# Designing a nanobody against a four-helix bundle protein

The target is a four-helix bundle protein from unclassified Bacteroidota, or possibly one domain of it: MSELRPRTKRFAVAIFRFCDALPEGPSVRVIRRQLMRSASSIGANYRAACHARSRAEFLSKMSVAEEEADETEYWLELLDELDHAPEVPLSKLRDEAHQITSMIIASIKTARKEQ

The starting nanobody, numbered sequentially like the target: QVQLQESGGGLVAAGGSLRLSCAASGNILRNYAVGWYRQAPGKERELVASIFGARLTNYADSVKGRFTISRDNAKNTVYLAMASLKPEDTAVYYCAALDAVAFLFYGLSLRIYKYWGQGTQVTVSS

Backbone model:
Amino acid sequence: MSELRPRTKRFAVAIFRFCDALPEGPSVRVIRRQLMRSASSIGANYRAACHARSRAEFLSKMSVAEEEADETEYWLELLDELDHAPEVPLSKLRDEAHQITSMIIASIKTARKEQ
Amino acid sequence: QVQLQESGGGLVAAGGSLRLSCAASGNILRNYAVGWYRQAPGKERELVASIFGARLTNYADSVKGRFTISRDNAKNTVYLAMASLKPEDTAVYYCAALDAVAFLFYGLSLRIYKYWGQGTQVTVSS
């Protein structure tokens, strides 16, 4: 829980810097906008889950965070397919997005099994 | 493993122009954020300009509109075009490189630059 809070925030900042460095173009412009929104929403929803008043509210916020993390992976995959970004930084961002997704999924599974 | 070499410094009259070059070994500068820094006698080293990716440039307020940073990936070189030079621009100019991943997650910081050039002197006479 506490590890993911700063980690998701740092990831969003990295995504914003990455997006600011991308070239111009109609496809890049669409992806840049969507990627910035989805990546920053991961941390925002995780933060909301940390303040949840019930297990149901926690799971609801975590499910949104999971959706935003998966969407972020999708936009990064599109950038890779279009070959518009430096390979090494893109690979690292994809790996980090996947790790964050996995951690969120694991947290959801744990919360669902608590009785 | 990246070695940086600055060139293009020298003596120039106020109002004049110079272009500094930062050549890198290894043909990999496109995967780095590159900054030009300067240090005048008795002062701290300060950021002058930086470049990352296709479009992300940044300039110190004191040089905006007079200096332009650019890069040539084919030559693995970053340039600093300096125009309307002032005596206050007199300093040793250094180029520095920070790998792209470090830049993305931590930004620009003197403490995390891995590679520095040896510096080139720019002297602007009045």
């Amino acid at each position: 829980m506490s590890e993911l809070r700063p980690r998701t925030k740092r990831f969003a900042v990295a995504i914003f810097r990455f997006c600011d460095a991308l070239p111009e173009g109609p496809s890049v412009r669409v992806i840049r906008r969507q990627l910035m929104r989805s990546a920053s929403s991961i941390g925002a929803n995780y933060r909301a889950a940390c303040h949840a008043r019930s297990r149901a509210e926690f799971l609801s916020k975590m499910s949104v965070a999971e959706e935003e993390a998966d969407e972020t992976e999708y936009w990064l995959e599109l950038l890779d397919e279009l070959d518009h970004a430096p390979e090494v930084p893109l690979s690292k961002l994809r790996d980090e997005a996947h790790q964050i997704t996995s951690m969120i999924i694991a947290s959801i599974k744990t919360a669902r099994k608590e009785q | 493993q990246v070695q940086l070499q600055e060139s293009g410094g020298g003596l120039v009259a106020a109002g004049g122009s110079l272009r500094l070059s930062c050549a890198a070994s290894g043909n990999i500068l496109r995967n780095y954020a590159v900054g030009w820094y300067r240090q005048a006698p008795g002062k701290e080293r300060e950021l002058v300009a930086s470049i990352f990716g296709a479009r992300l440039t940044n300039y110190a307020d004191s040089v905006k509109g007079r200096f332009t940073i650019s890069r040539d990936n084919a030559k693995n070189t970053v340039y600093l075009a300096m125009a309307s030079l002032k005596p206050e621009d007199t300093a040793v100019y250094y180029c520095a490189a920070l790998d792209a991943v470090a830049f993305l997650f931590y930004g620009l910081s003197l403490r995390i630059y891995k590679y520095w050039g040896q510096g080139t002197q720019v002297t602007v006479s009045s």

All structures and binding effects here are inferred by computation, not observed in experiments.

## Design 1: A33L and F105Y

The nanobody's A33, in CDR1, has no lasting target contact. F105, in CDR3, rests against the target's R10, A14, L93 and E96. With both mutations, expected binding is about unchanged, so the starting design remains the running best.

L33 makes no lasting contact either. Y105 keeps only R10 and A14, and neighboring Y106 leaves R10, but the nanobody's N31 gains hydrogen bonds to target E87 and V88. Gains and losses may cancel.

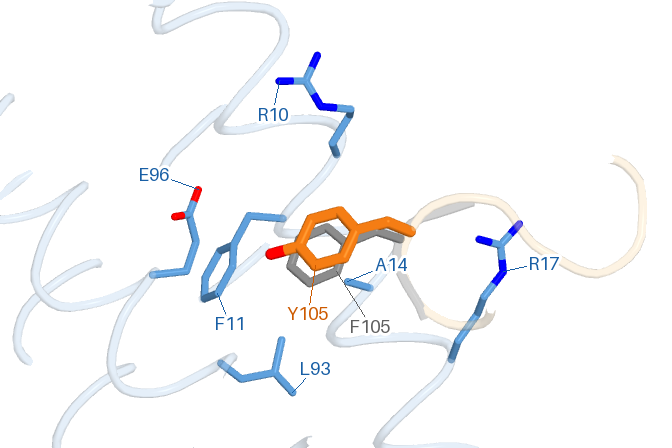
F105Y near target R10, A14, L93 and E96, with the old side chain gray, the new one orange and target residues blue. Here and below, any dashes link polar atoms that lie close in one sampled model; the description keeps to bonds found in a majority of the models.

## Design 2: L104R and F105Y

F105Y returns, with a mutation next door. L104 nestles among the target's A14, R17, F18 and L93 and makes a backbone hydrogen bond to R17. This design is expected to be a much weaker binder.

No reliable docking emerges. Since design 1 tolerates F105Y, the likely cause is arginine, which brings charge into a largely nonpolar pocket.

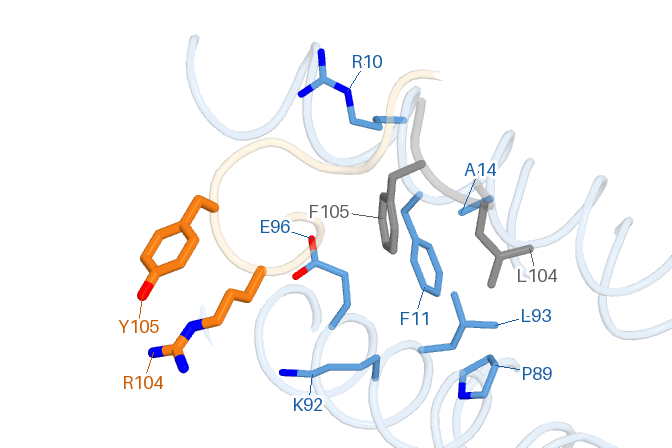
L104R and F105Y overlaid on the earlier pose, near target R10, A14, P89 and L93.

## Design 3: F52V and L104M

F52, in CDR2, lies against target A21, while L104 fills its pocket. The pair is expected to make a weaker binder.

V52 still reaches A21. M104 keeps the backbone bond but trades packing against R17 for P89, while F105 loses target L93 and Y106 loses R10. Methionine's flexibility or valine's smaller surface could loosen the fit.

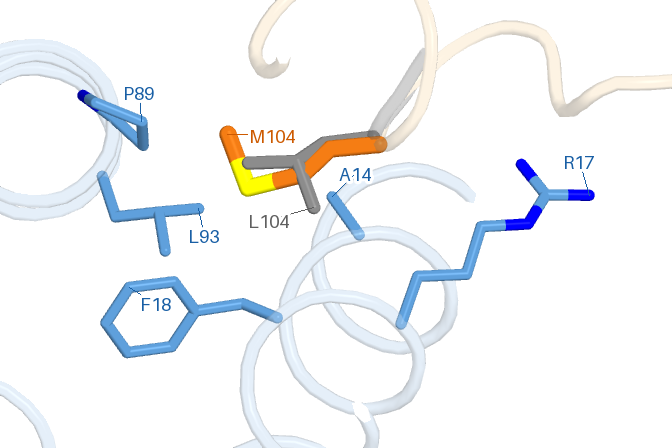
L104M among target A14, R17, F18, P89 and L93.

## Design 4: Y113F and K114D

Neither of these CDR3 residues is in steady contact with the target. The design is expected to be a stronger binder and becomes the running best, carrying both mutations forward.

The new residues also stay off the target. Elsewhere, the nanobody's R55 gains a hydrogen bond to the backbone of target L22, and L104 loses L93. The contacts do not clearly explain the gain, which may reflect altered loop shape or charge.

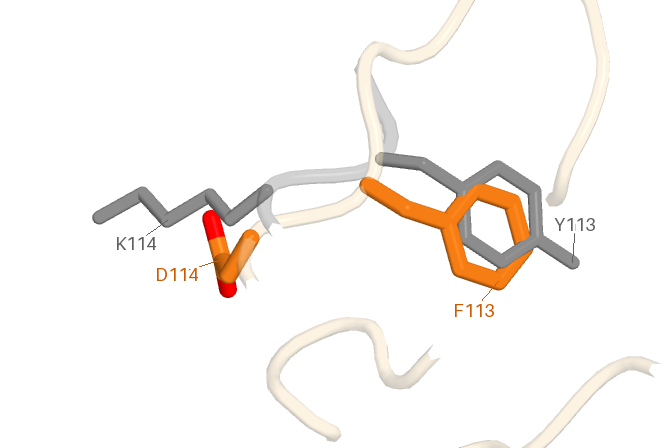
Y113F and K114D, with no target residue near enough to draw.

## Design 5: V101Y and F105L

In CDR3, V101 touches target K92, and F105 spans R10, A14, L93 and E96. Expect a binder of about equal strength; design 4 stays the running best.

Y101 reaches both K92 and L93, and L104 regains L93. L105 packs only against R10 but makes backbone hydrogen bonds to R10 and R17. These additions plausibly offset the lost aromatic surface.

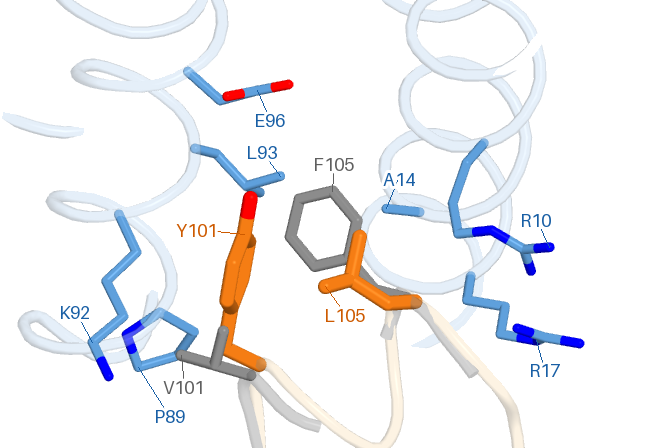
V101Y and F105L near target R10, R17, K92 and L93.

## Design 6: A100G and F105Y

A100, in CDR3, leans on target P89, and F105 has the same four partners. A stronger binder is expected, so this becomes the running best, retaining Y113F and K114D.

G100 only grazes P89, Y105 keeps R10 and A14, and F103 and Y106 give up packing against target R17 and R10, respectively. In CDR1, however, R30 forms a salt bridge with target E87, and N31 hydrogen-bonds to E87's side chain and backbone. Glycine may let the loops settle differently, though neither mutation is tested alone.

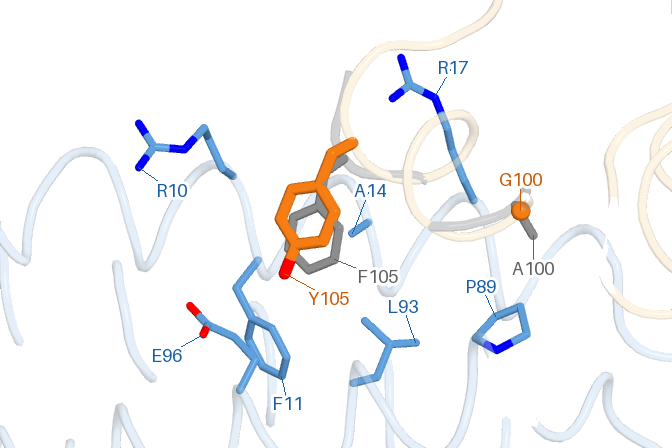
A100G and F105Y near target R10, A14, P89 and L93.

## Design 7: L56P and L104P

L56, in CDR2, covers target D20 and A21, while L104 sits between A14, R17, F18 and L93. The expected result is a far weaker binder.

The complex cannot be modelled with confidence. Proline restricts the backbone and lacks an amide hydrogen, so it could distort either loop or disrupt the bond to R17.

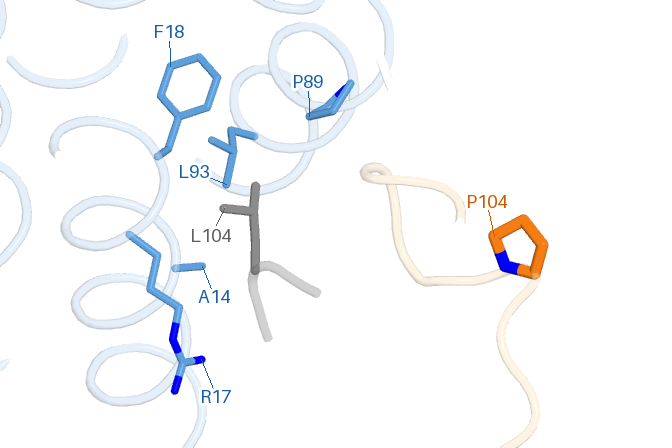
L104P overlaid on the earlier pose, among target A14, R17, F18 and L93.

## Design 8: L56I and L104E

The same leucines change, one over target D20 and A21, the other in the pocket beside F18. This binder is expected to be much weaker.

Its placement is uncertain. L56I is chemically mild, so suspicion falls on glutamate: burying a charge is costly, even with target R17 nearby.

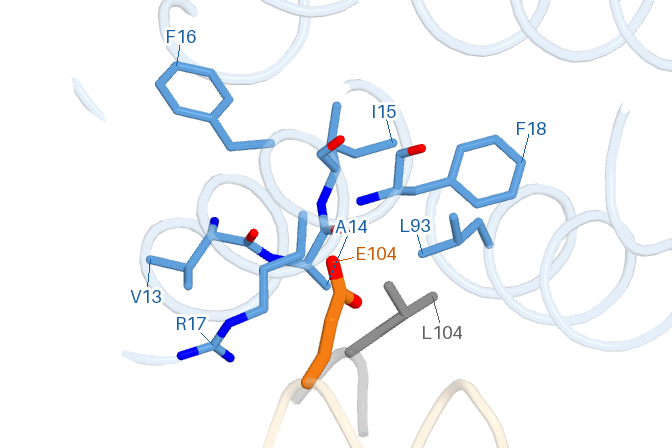
L104E overlaid on the earlier pose, near target A14, R17, F18 and L93.

## Design 9: R55H and F103D

R55, in CDR2, lies along the target's L22–E24 loop, bonding to L22's backbone and forming a salt bridge with E24, despite the like charge of target R32 nearby. F103 only brushes target R17. Together the mutations are expected to give a far weaker binder.

No dependable arrangement is found. Histidine, shorter and mostly neutral, probably loses the salt bridge, and aspartate may unsettle CDR3.

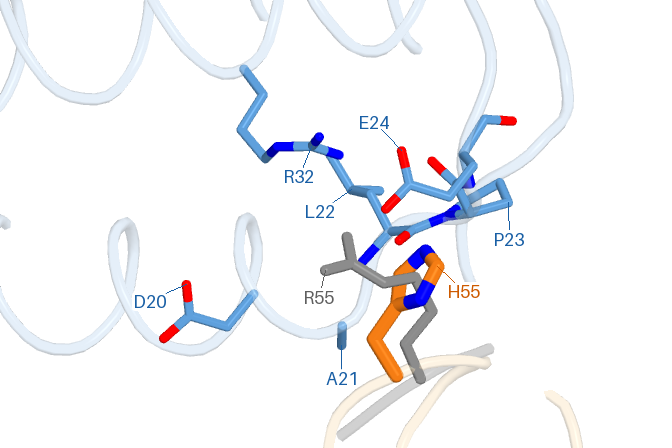
R55H overlaid on the earlier pose, beside target L22, P23, E24 and R32.

## Design 10: R30K and F52L

R30 pairs with target E87 and hydrogen-bonds to the backbone of A85. F52 now touches both A21 and P89. A much weaker binder is expected.

The model cannot place it reliably. Lysine preserves charge but may not reach both partners as arginine's broad tip does, and leucine may not span A21 and P89.

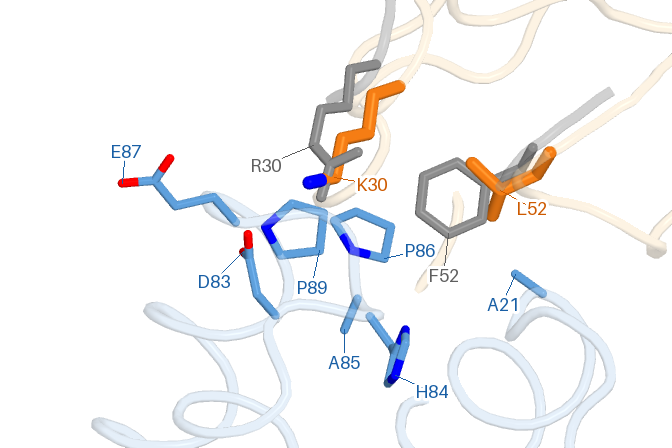
R30K and F52L near target A21, A85, E87 and P89.

## Design 11: F52V and Y105I

F52 bridges target A21 and P89, and Y105 lies against R10 and A14. Replacing both is expected to yield a far weaker binder.

No convincing complex forms in the model. Two flat rings become small, branched side chains that probably cover less surface. F52V also appears in design 3, making it a suspect, though never in isolation.

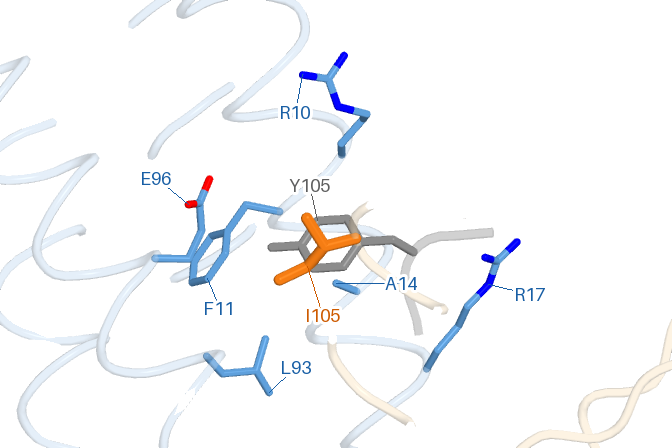
Y105I near target R10, A14, R17 and L93.

## Design 12: L56Y and Y105N

L56 contacts target D20 and A21, and Y105 contacts R10 and A14. This combination is expected to be a weaker binder.

Y56 keeps both partners and adds R17, and R55 gains a backbone hydrogen bond with A21. N105, however, only skims A14 and R17. Losing packing to a small polar residue may outweigh the CDR2 gains.

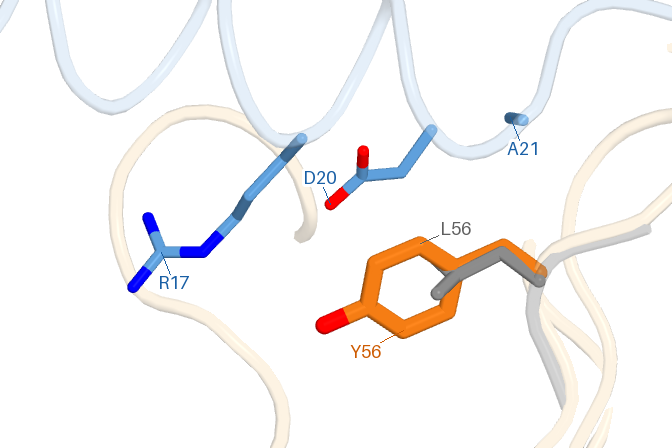
L56Y beside target R17, D20 and A21.

## Design 13: L104Y and G107F

L104 occupies the pocket beside target F18, while G107, also in CDR3, scarcely meets R17. Expect a much weaker binder.

Its position on the target is unresolved. Tyrosine may be too large for the pocket, and phenylalanine may crowd R17 or prevent a bend that glycine allows.

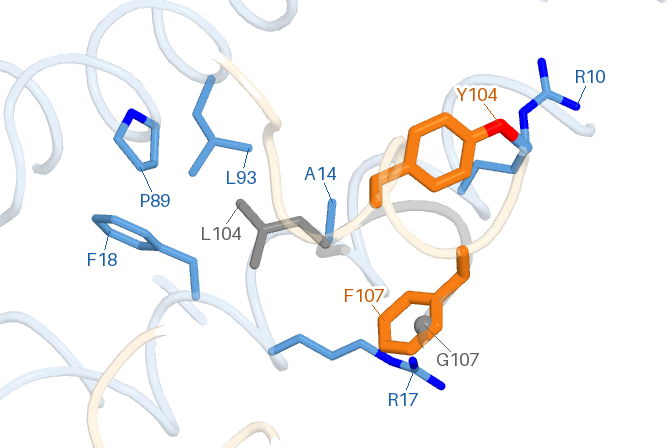
L104Y and G107F near target A14, R17, F18 and L93.

## Design 14: G53P and R55E

G53, in CDR2, lightly touches target A21, and R55 holds the salt bridge to E24. The design is expected to be a far weaker binder.

No trustworthy pose results. Glutamate would turn attraction to E24 into repulsion, while proline could bend CDR2 away from A21.

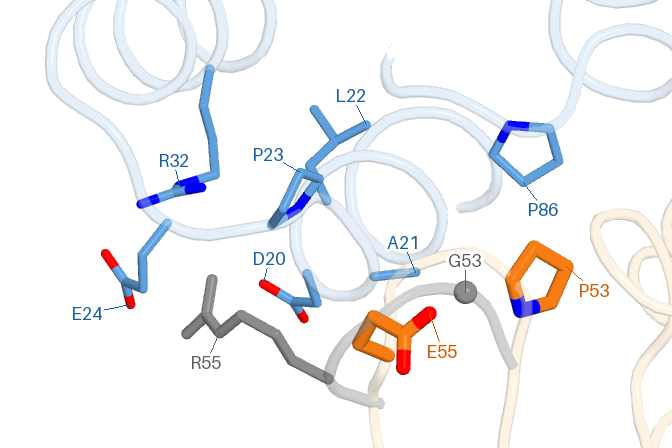
G53P and R55E overlaid on the earlier pose, near target A21, L22, E24 and R32.

## Design 15: V101A and L104I

V101 now rests on target P89 and K92, and L104 contacts A14, R17, F18 and L93. These mutations are expected to produce a weaker binder.

A101 keeps only K92. Like methionine earlier, I104 retains the backbone bond but exchanges R17 packing for P89. F103 regains R17 and Y105 reaches K92, apparently without compensating. Leucine's particular shape may matter, as may valine's extra bulk.

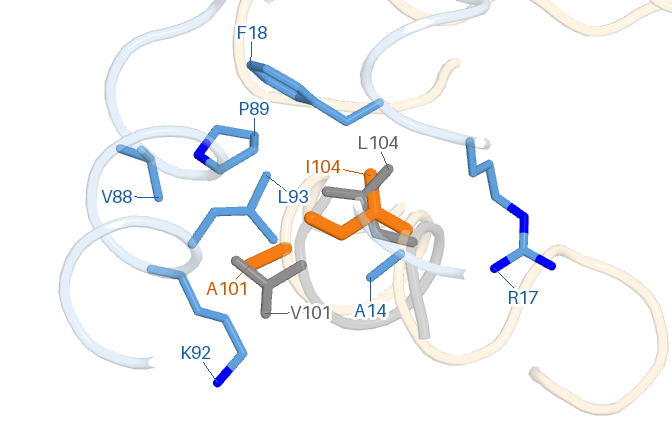
V101A and L104I near target R17, F18, P89 and K92.

## Design 16: F103I and G107V

Both CDR3 residues make only glancing contact with target R17. A much weaker binder is expected.

The docking is again unreliable, which such slight contacts do not explain. Both replacements branch close to the backbone and may disturb the loop that presents L104.

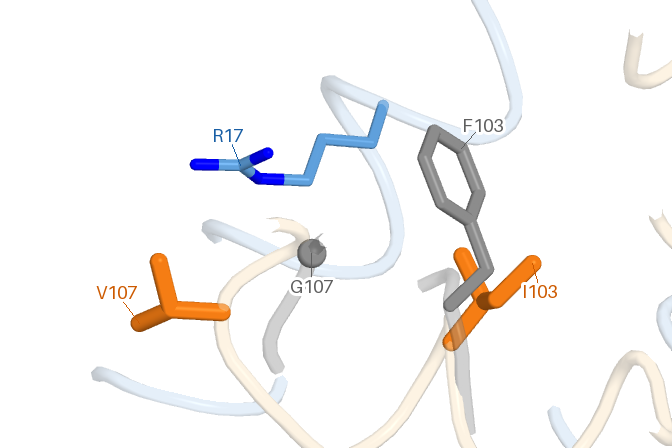
F103I and G107V beside target R17.

## What the predictions favor

The best overall is design 6, carrying A100G, F105Y, Y113F and K114D. It is expected to be a far stronger binder than the start, with moderate confidence in its modelled interface.

Its sequence: QVQLQESGGGLVAAGGSLRLSCAASGNILRNYAVGWYRQAPGKERELVASIFGARLTNYADSVKGRFTISRDNAKNTVYLAMASLKPEDTAVYYCAALDGVAFLYYGLSLRIFDYWGQGTQVTVSS

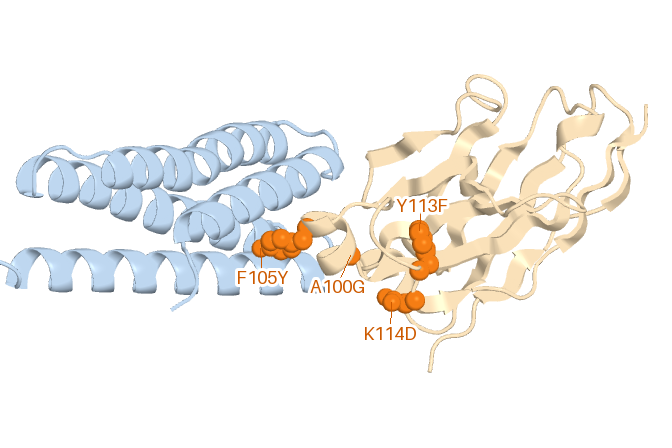
The final complex, with the target pale blue, the nanobody pale orange and mutated side chains as orange spheres.

Because mutations come in pairs, lessons about single positions remain inferences. The predictions favor leucine at nanobody position 104, in the pocket formed by target A14, R17, F18 and L93. Designs with methionine or isoleucine there are expected to be weaker, and those with charged residues, proline or tyrosine far weaker. Position 105 suits an aromatic ring against target R10 and A14, although leucine is tolerated alongside Y101.

Around this core, the predictions favor nonpolar packing: F52 against target A21 and P89, L56 over D20 and A21, and V101 against P89 and K92. At the edges, they favor arginines at 30 and 55 for the target's E87 and E24, with N31 supplying hydrogen bonds to E87 and V88.

They argue against shrinking F52, replacing those arginines or adding prolines to CDR2 or CDR3. They also favor keeping F103 and G107, along with G100, F113 and D114, which touch little or nothing but may shape the binding loop.